User: The target is a YncE family protein from Streptomyces, possibly just one domain of it: MTPDGRRLYVTDQLGTVSVVDTATGKVTGGPIPVGWHPKDVAVSPDGRRAYVTGEGSDSLSVIDTSTNKVTDTIYVHQPTRIALTPDGRHAWITQFWGGLVWVIDF

The starting binder is a nanobody: QVQLQESGGGLVQAGGSLRLSCAVSGITFSDLSMYWYRQAPGKQRELVAIISKNGYPIYADSAKGRFTISRDNTKNTVYLQMDNLKPEDTAVYYCNARLGYTQYWGQGTQVTVSS

Predicted structure:
Amino acid sequence: MTPDGRRLYVTDQLGTVSVVDTATGKVTGGPIPVGWHPKDVAVSPDGRRAYVTGEGSDSLSVIDTSTNKVTDTIYVHQPTRIALTPDGRHAWITQFWGGLVWVIDF
Amino acid sequence: QVQLQESGGGLVQAGGSLRLSCAVSGITFSDLSMYWYRQAPGKQRELVAIISKNGYPIYADSAKGRFTISRDNTKNTVYLQMDNLKPEDTAVYYCNARLGYTQYWGQGTQVTVSS
Repeated sequence: MTPDGRRLYVTDQLGTVSVVDTATGKVTGGPIPVGWHPKDVAVSPDGRRAYVTGEGSDSLSVIDTSTNKVTDTIYVHQPTRIALTPDGRHAWITQFWGGLVWVIDF
Repeated sequence: QVQLQESGGGLVQAGGSLRLSCAVSGITFSDLSMYWYRQAPGKQRELVAIISKNGYPIYADSAKGRFTISRDNTKNTVYLQMDNLKPEDTAVYYCNARLGYTQYWGQGTQVTVSS
């Protein structure tokens, strides 16, 4: 969910992300193609980026929230969950089989 | 022909610092995502840090707060600044470049941290 609570970025099983307006419940953006079998998404604290874990494609996709386009795709082995720290300065990424944790600095 | 050449390794006392460099030739550097891996004797190679082609850094938990990855596209070079080094950081450090599905590897540079 974006920090203002107005938009929700949602993964689907077909390898895309949709954007939902939280006030109406309607899809207002997407489908945004991402890596195969996307598992999770987190929005940066400033609302400018969305990060999508693509477990099936070994990818972290970076979406520009102003255009809803993927601007960077980073190889990360089997990323699963992504969560922001309470202070909003970091995001932690889990790995499906390895138990490894990756950290994004904002 | 693509070449990755690491440098900056060596022997350092615990608590010290080293800066590793990886110079890249034979390919457009600005298209690459750059990775540092390390491998200690008898252990599996592990990822330490990533810097994407757009400059987004990502760190393994073990490196966070002590290591900083950076890149200089004018010099076709990625760096790993390693501070507050510990004996458990002793390993061969490898530079890795990725362009889509294609990977390129350096030969590695030894880092040894004495207690």

Where is the site?

Advisor: It lies mostly on β-strands, around target residues 71–76 and 101–105 and their neighbours. The starting nanobody has no reliable pose there. Numbering is sequential along each chain, not by antibody convention. All structures and binding effects here are computed predictions, not measurements.

User: The first trial pairs I58M in CDR2 with R98I in CDR3, neither position having known contacts. Is this a better binder than the start?

Advisor: No, it is predicted to be poorer. There is still no dependable pose to explain why.

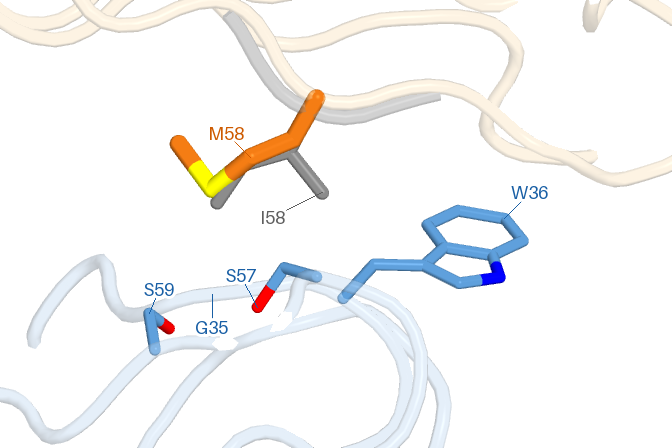
I58M near target G35, W36, S57 and S59, with the old binder laid onto the new pose; old side chains are gray, new ones orange and target residues blue. The close-ups each come from a single predicted structure, whose polar contacts are dashed; the text goes by what most predictions agree on, which may be fewer bonds.

User: Can Y35N in CDR1 with N54S in CDR2, also without known contacts, out-bind the start?

Advisor: No, it falls short in the prediction, and its placement remains uncertain.

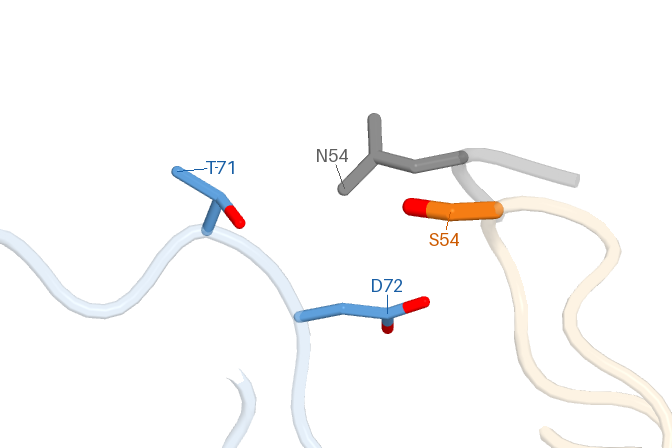
N54S beside target T71 and D72.

User: Tell me what Y35Q with Y59L in CDR2 does to affinity. Neither tyrosine has an established partner.

Advisor: It lowers predicted affinity. With no settled pose, neither substitution can be singled out, and the start remains the best design so far.

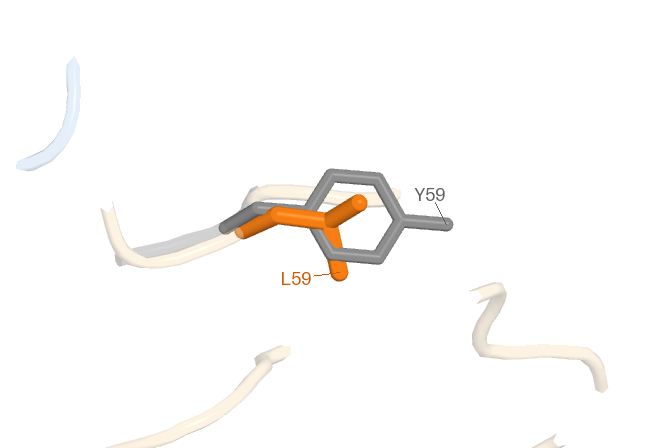
Y59L, with the old binder laid onto the new pose and no target residue close enough to draw.

User: P57K replaces a CDR2 proline with no known contacts. Weaker or stronger?

Advisor: Much stronger, by prediction, so it is kept. A pose emerges in which the binder's K57 forms a backbone-to-backbone hydrogen bond with target D105. Proline lacks an amide hydrogen and restricts the backbone, so removing it probably lets this stretch pair with the target strand. That may matter more than lysine's charge.

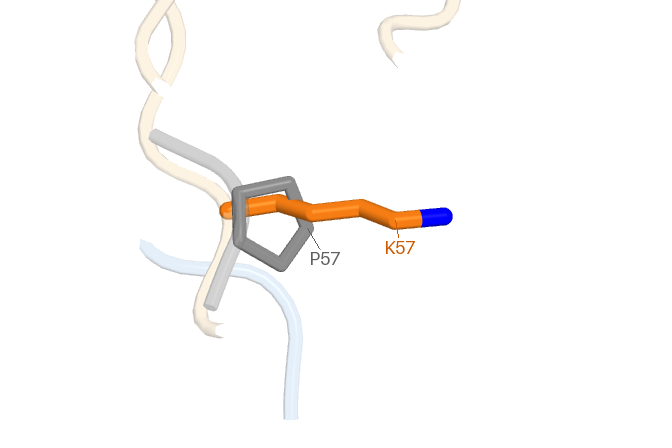
P57K, with no target residue close enough to draw.

User: Next are S33N and Y56S. The binder's S33, in CDR1, has no steady contact, while its Y56, in CDR2, rests against target V62 and D72. Gain or loss?

Advisor: A predicted gain, and both are carried forward. N33 hydrogen-bonds to target D72 and the backbone of target T73, and S56 to target R49, while the binder's N54 loses its bond to D72. Asparagine's longer reach may help, but the credit cannot be divided.

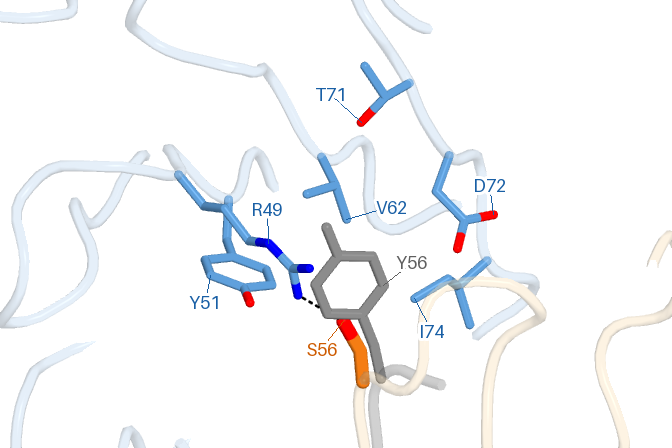
Y56S among target R49, Y51, V62, T71, D72 and I74.

User: In CDR2, S52 hydrogen-bonds to target D72 and touches target I74. Does S52I bind less well than the best design so far?

Advisor: Yes, far less well in the model. Isoleucine still touches I74 but cannot bond to D72. The binder's K53 gains a salt bridge to D72, yet its N33 and N54 lose their bonds to the target backbone at T73 and T71. A branched side chain probably crowds this spot.

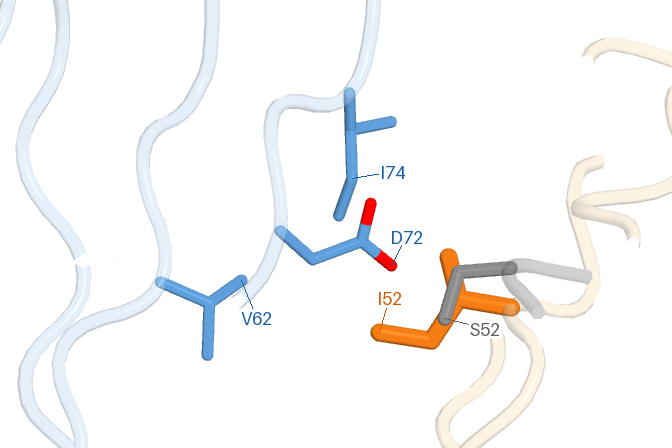
S52I beside target V62, D72 and I74.

User: The binder's Y35 and R98 both lie against target Y75, and Y35 also hydrogen-bonds to its backbone. Is Y35F with R98V a better binder?

Advisor: No, it is predicted to be far poorer, with no reliable pose. Phenylalanine lacks the hydroxyl and valine lacks arginine's reach, so the hold on Y75 may fail through either change or both.

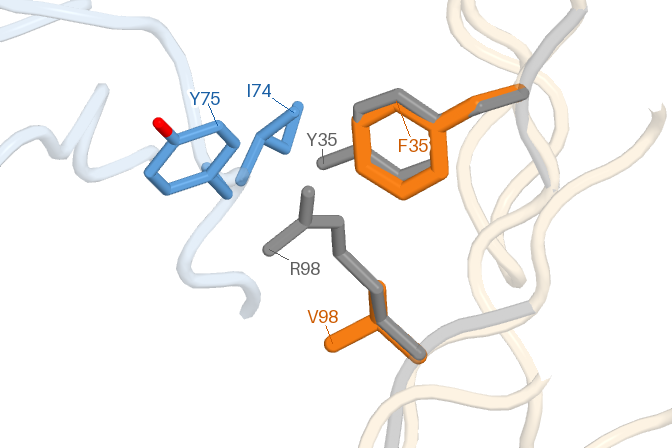
Y35F and R98V near target I74 and Y75, with the variant laid onto the earlier pose.

User: The binder's N33 bonds to target D72 and the T73 backbone. Can N33Q out-bind the best design so far?

Advisor: No, its predicted binding falls short. Glutamine instead touches target I74 and Y75 and bonds to the Y75 backbone. CDR2 contacts shift too, with the binder's S56 trading target R49 for D72. The extra methylene seems to carry the amide past its former partners.

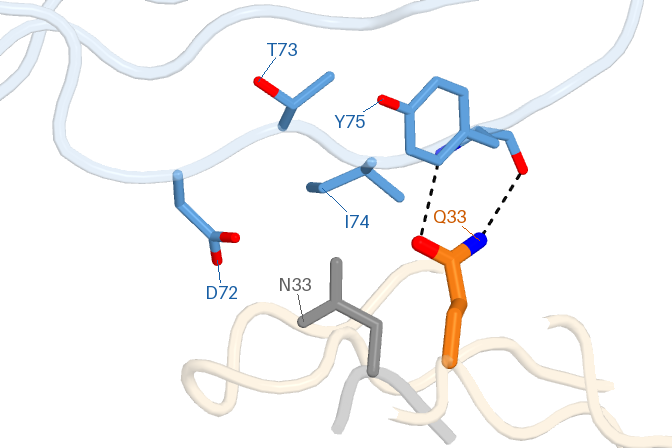
N33Q along target D72, T73, I74 and Y75.

User: Tell me what S52R does to affinity, given that serine's contacts with target D72 and I74.

Advisor: It sharply lowers computed affinity, and the pose becomes uncertain. Arginine could in principle pair with aspartate, but as with isoleucine, there is probably too little room.

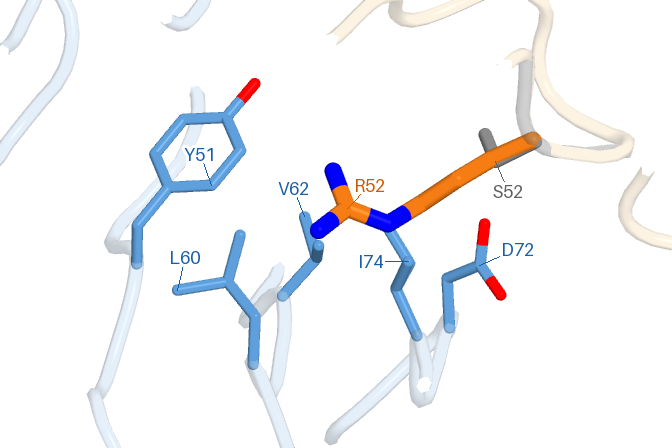
S52R near target Y51, L60, V62, D72 and I74, with the variant laid onto the earlier pose.

User: The binder's N54 bonds to the target T71 backbone. Its Y59 pairs backbones with target V103 and leans on target D105. Weaker or stronger with N54D and Y59M?

Advisor: Much weaker, as modelled, with no trustworthy pose. Aspartate may be repelled by target D72, and methionine gives up the ring against D105, but their effects cannot be separated.

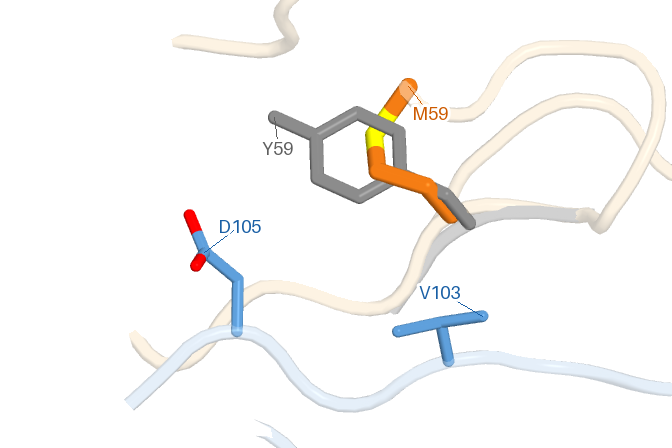
Y59M near target V103 and D105, with the variant laid onto the earlier pose.

User: The binder's S56 hydrogen-bonds to target R49. Is S56L a gain or a loss?

Advisor: A predicted gain, making this the best design so far. Leucine nestles against target Y51 and I104. Covering that hydrophobic surface apparently outweighs losing the R49 bond, along with the bonds from binder S52 to target D72 and from binder N54 to target T71.

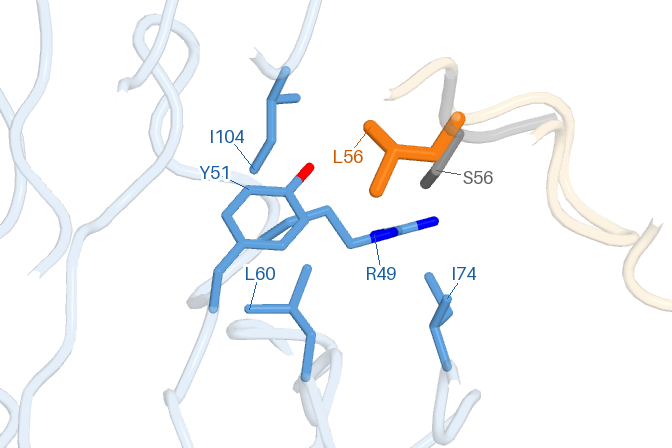
S56L among target R49, Y51, L60, I74 and I104.

User: In CDR2, K53 lies against target D72. Does K53R bind less well?

Advisor: No, about as well in the prediction, so lysine stays. Arginine keeps that contact, adds a salt bridge to D72 and bonds to the target T71 backbone, but the binder's N33 loses its D72 bond. The changes may simply cancel.

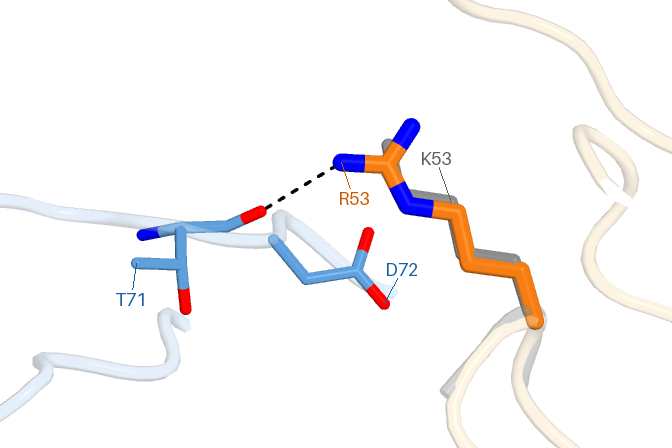
K53R beside target T71 and D72.

User: And is K53N, replacing that same lysine against target D72, a better binder?

Advisor: No, it is expected to be poorer. Asparagine only grazes D72, whose hydrogen bond passes from the binder's N33 to its S52. Since arginine is tolerated, length, positive charge or both seem useful here.

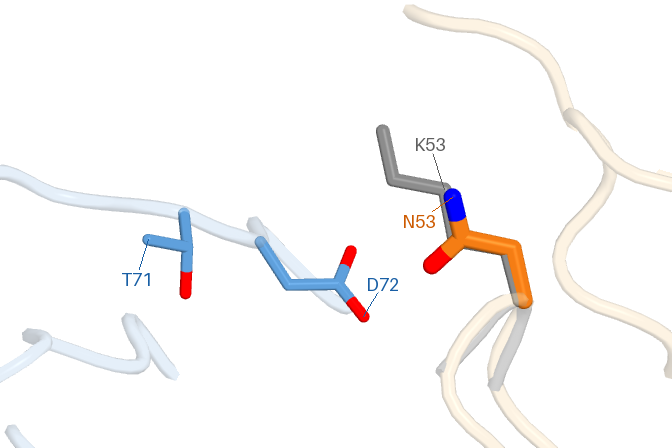
K53N beside target T71 and D72.

User: The binder's N33 bonds to target D72, and its I58 sits against target W102 and I104. Can N33V with I58M out-bind the best design so far?

Advisor: No, it is predicted to fall far short. Valine merely brushes target residues 72–74, though the binder's S52 and N54 pick up bonds to D72. Methionine keeps I104 but leaves W102 for target L60, I74 and V76. Either the missing amide or the altered packing could be responsible.

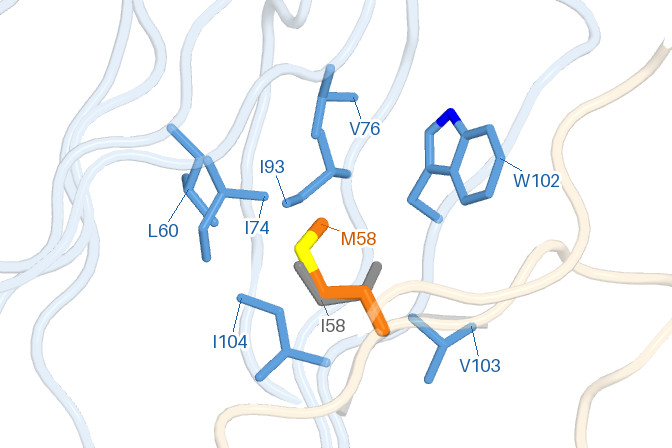
I58M among target L60, I74, V76, W102 and I104.

User: In CDR2, I50 presses against target I74. Tell me what I50S does to affinity.

Advisor: It greatly lowers predicted affinity. Serine hardly reaches I74. The binder's Y35 picks up I74 and its S52 bonds to target D72, but its L47, K53 and K57 lose their contacts with target W102, D72 and D105, respectively. Isoleucine's hydrophobic bulk probably seats the wider interface.

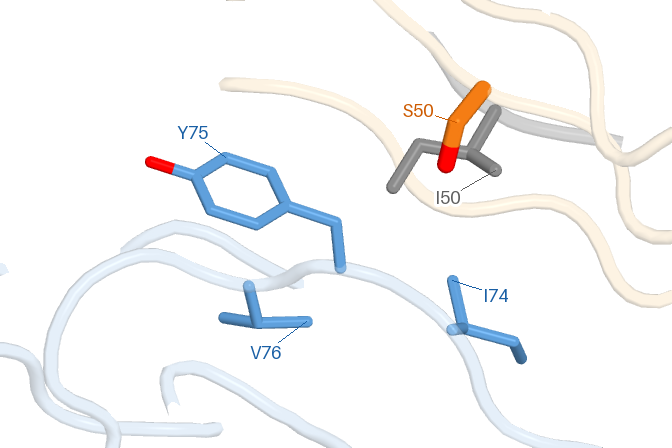
I50S beside target I74, Y75 and V76.

User: Weaker or stronger with N33K and R98W, replacing the asparagine bonded to target D72 and the arginine against target Y75?

Advisor: Much weaker, by prediction. Lysine forms a salt bridge with D72 and touches target T73 and I74, while tryptophan still meets Y75. These plausible contacts do not explain the drop.

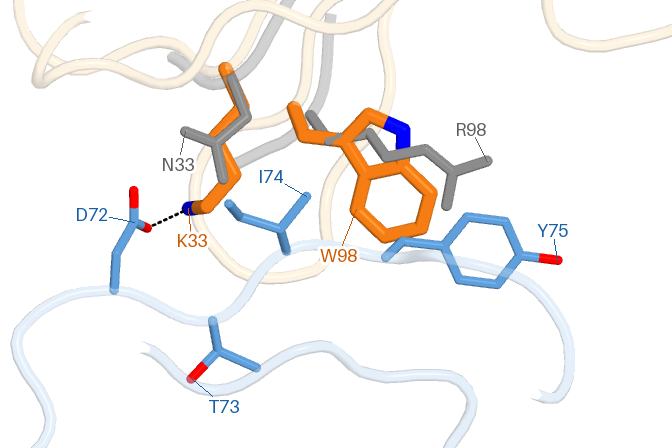
N33K and R98W along target D72, T73, I74 and Y75.

User: The binder's Y35 touches target Y75 and bonds to its backbone, while its L56 contacts target Y51 and I104. Is Y35P with L56V a gain or a loss?

Advisor: A predicted loss. Proline makes no steady contact, and valine keeps Y51 but swaps I104 for target I74. The binder's I58 also loses I104, and new bonds from its S52 and N54 to target D72, R49 and T71 apparently do not compensate. Either substitution may contribute.

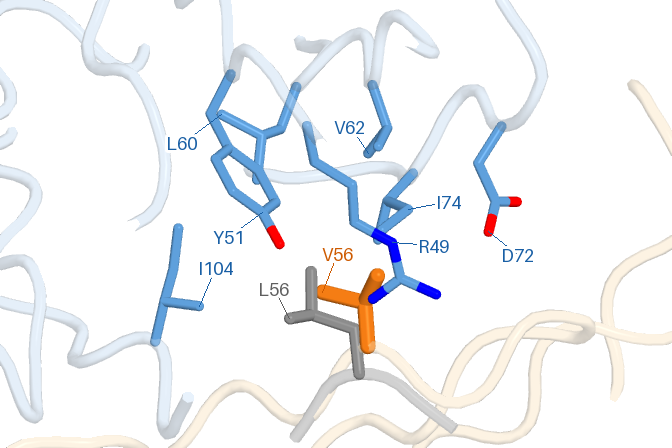
L56V among target R49, Y51, L60, I74 and I104.

User: Which design is best overall?

Advisor: The one carrying S33N, Y56L and P57K, which has a confidently modelled interface and is predicted to bind far better than the start: QVQLQESGGGLVQAGGSLRLSCAVSGITFSDLNMYWYRQAPGKQRELVAIISKNGLKIYADSAKGRFTISRDNTKNTVYLQMDNLKPEDTAVYYCNARLGYTQYWGQGTQVTVSS

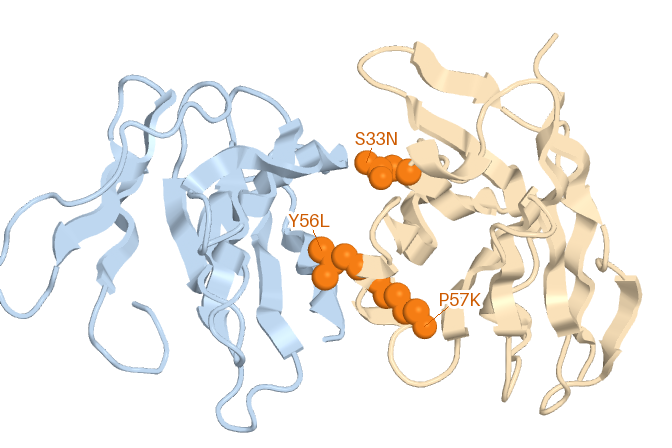
The final complex, with the target pale blue, the binder pale orange and side chains that differ from the start as orange spheres.

User: What does this target want from a binder?

Advisor: The predictions favor backbone pairing, with binder K57, Y59 and framework D61 bonding to target D105, V103 and V101, and no proline at 57. They favor hydrophobic side chains alongside: binder I50 on target I74, and L56 on target Y51 and I104. Binder L47 and I58 cover target W102, and framework K64 meets target H90 and V103, though no trial isolates these.

Near target D72, the models prefer asparagine at binder position 33, a small residue such as serine at 52, and lysine or arginine at 53. Binder Y35 and R98 hold target Y75 and seem worth keeping, although they only change in paired substitutions. The predictions argue against bulk at 52, lengthening 33, shrinking 50 or 53, and counting on a new salt bridge alone to improve binding.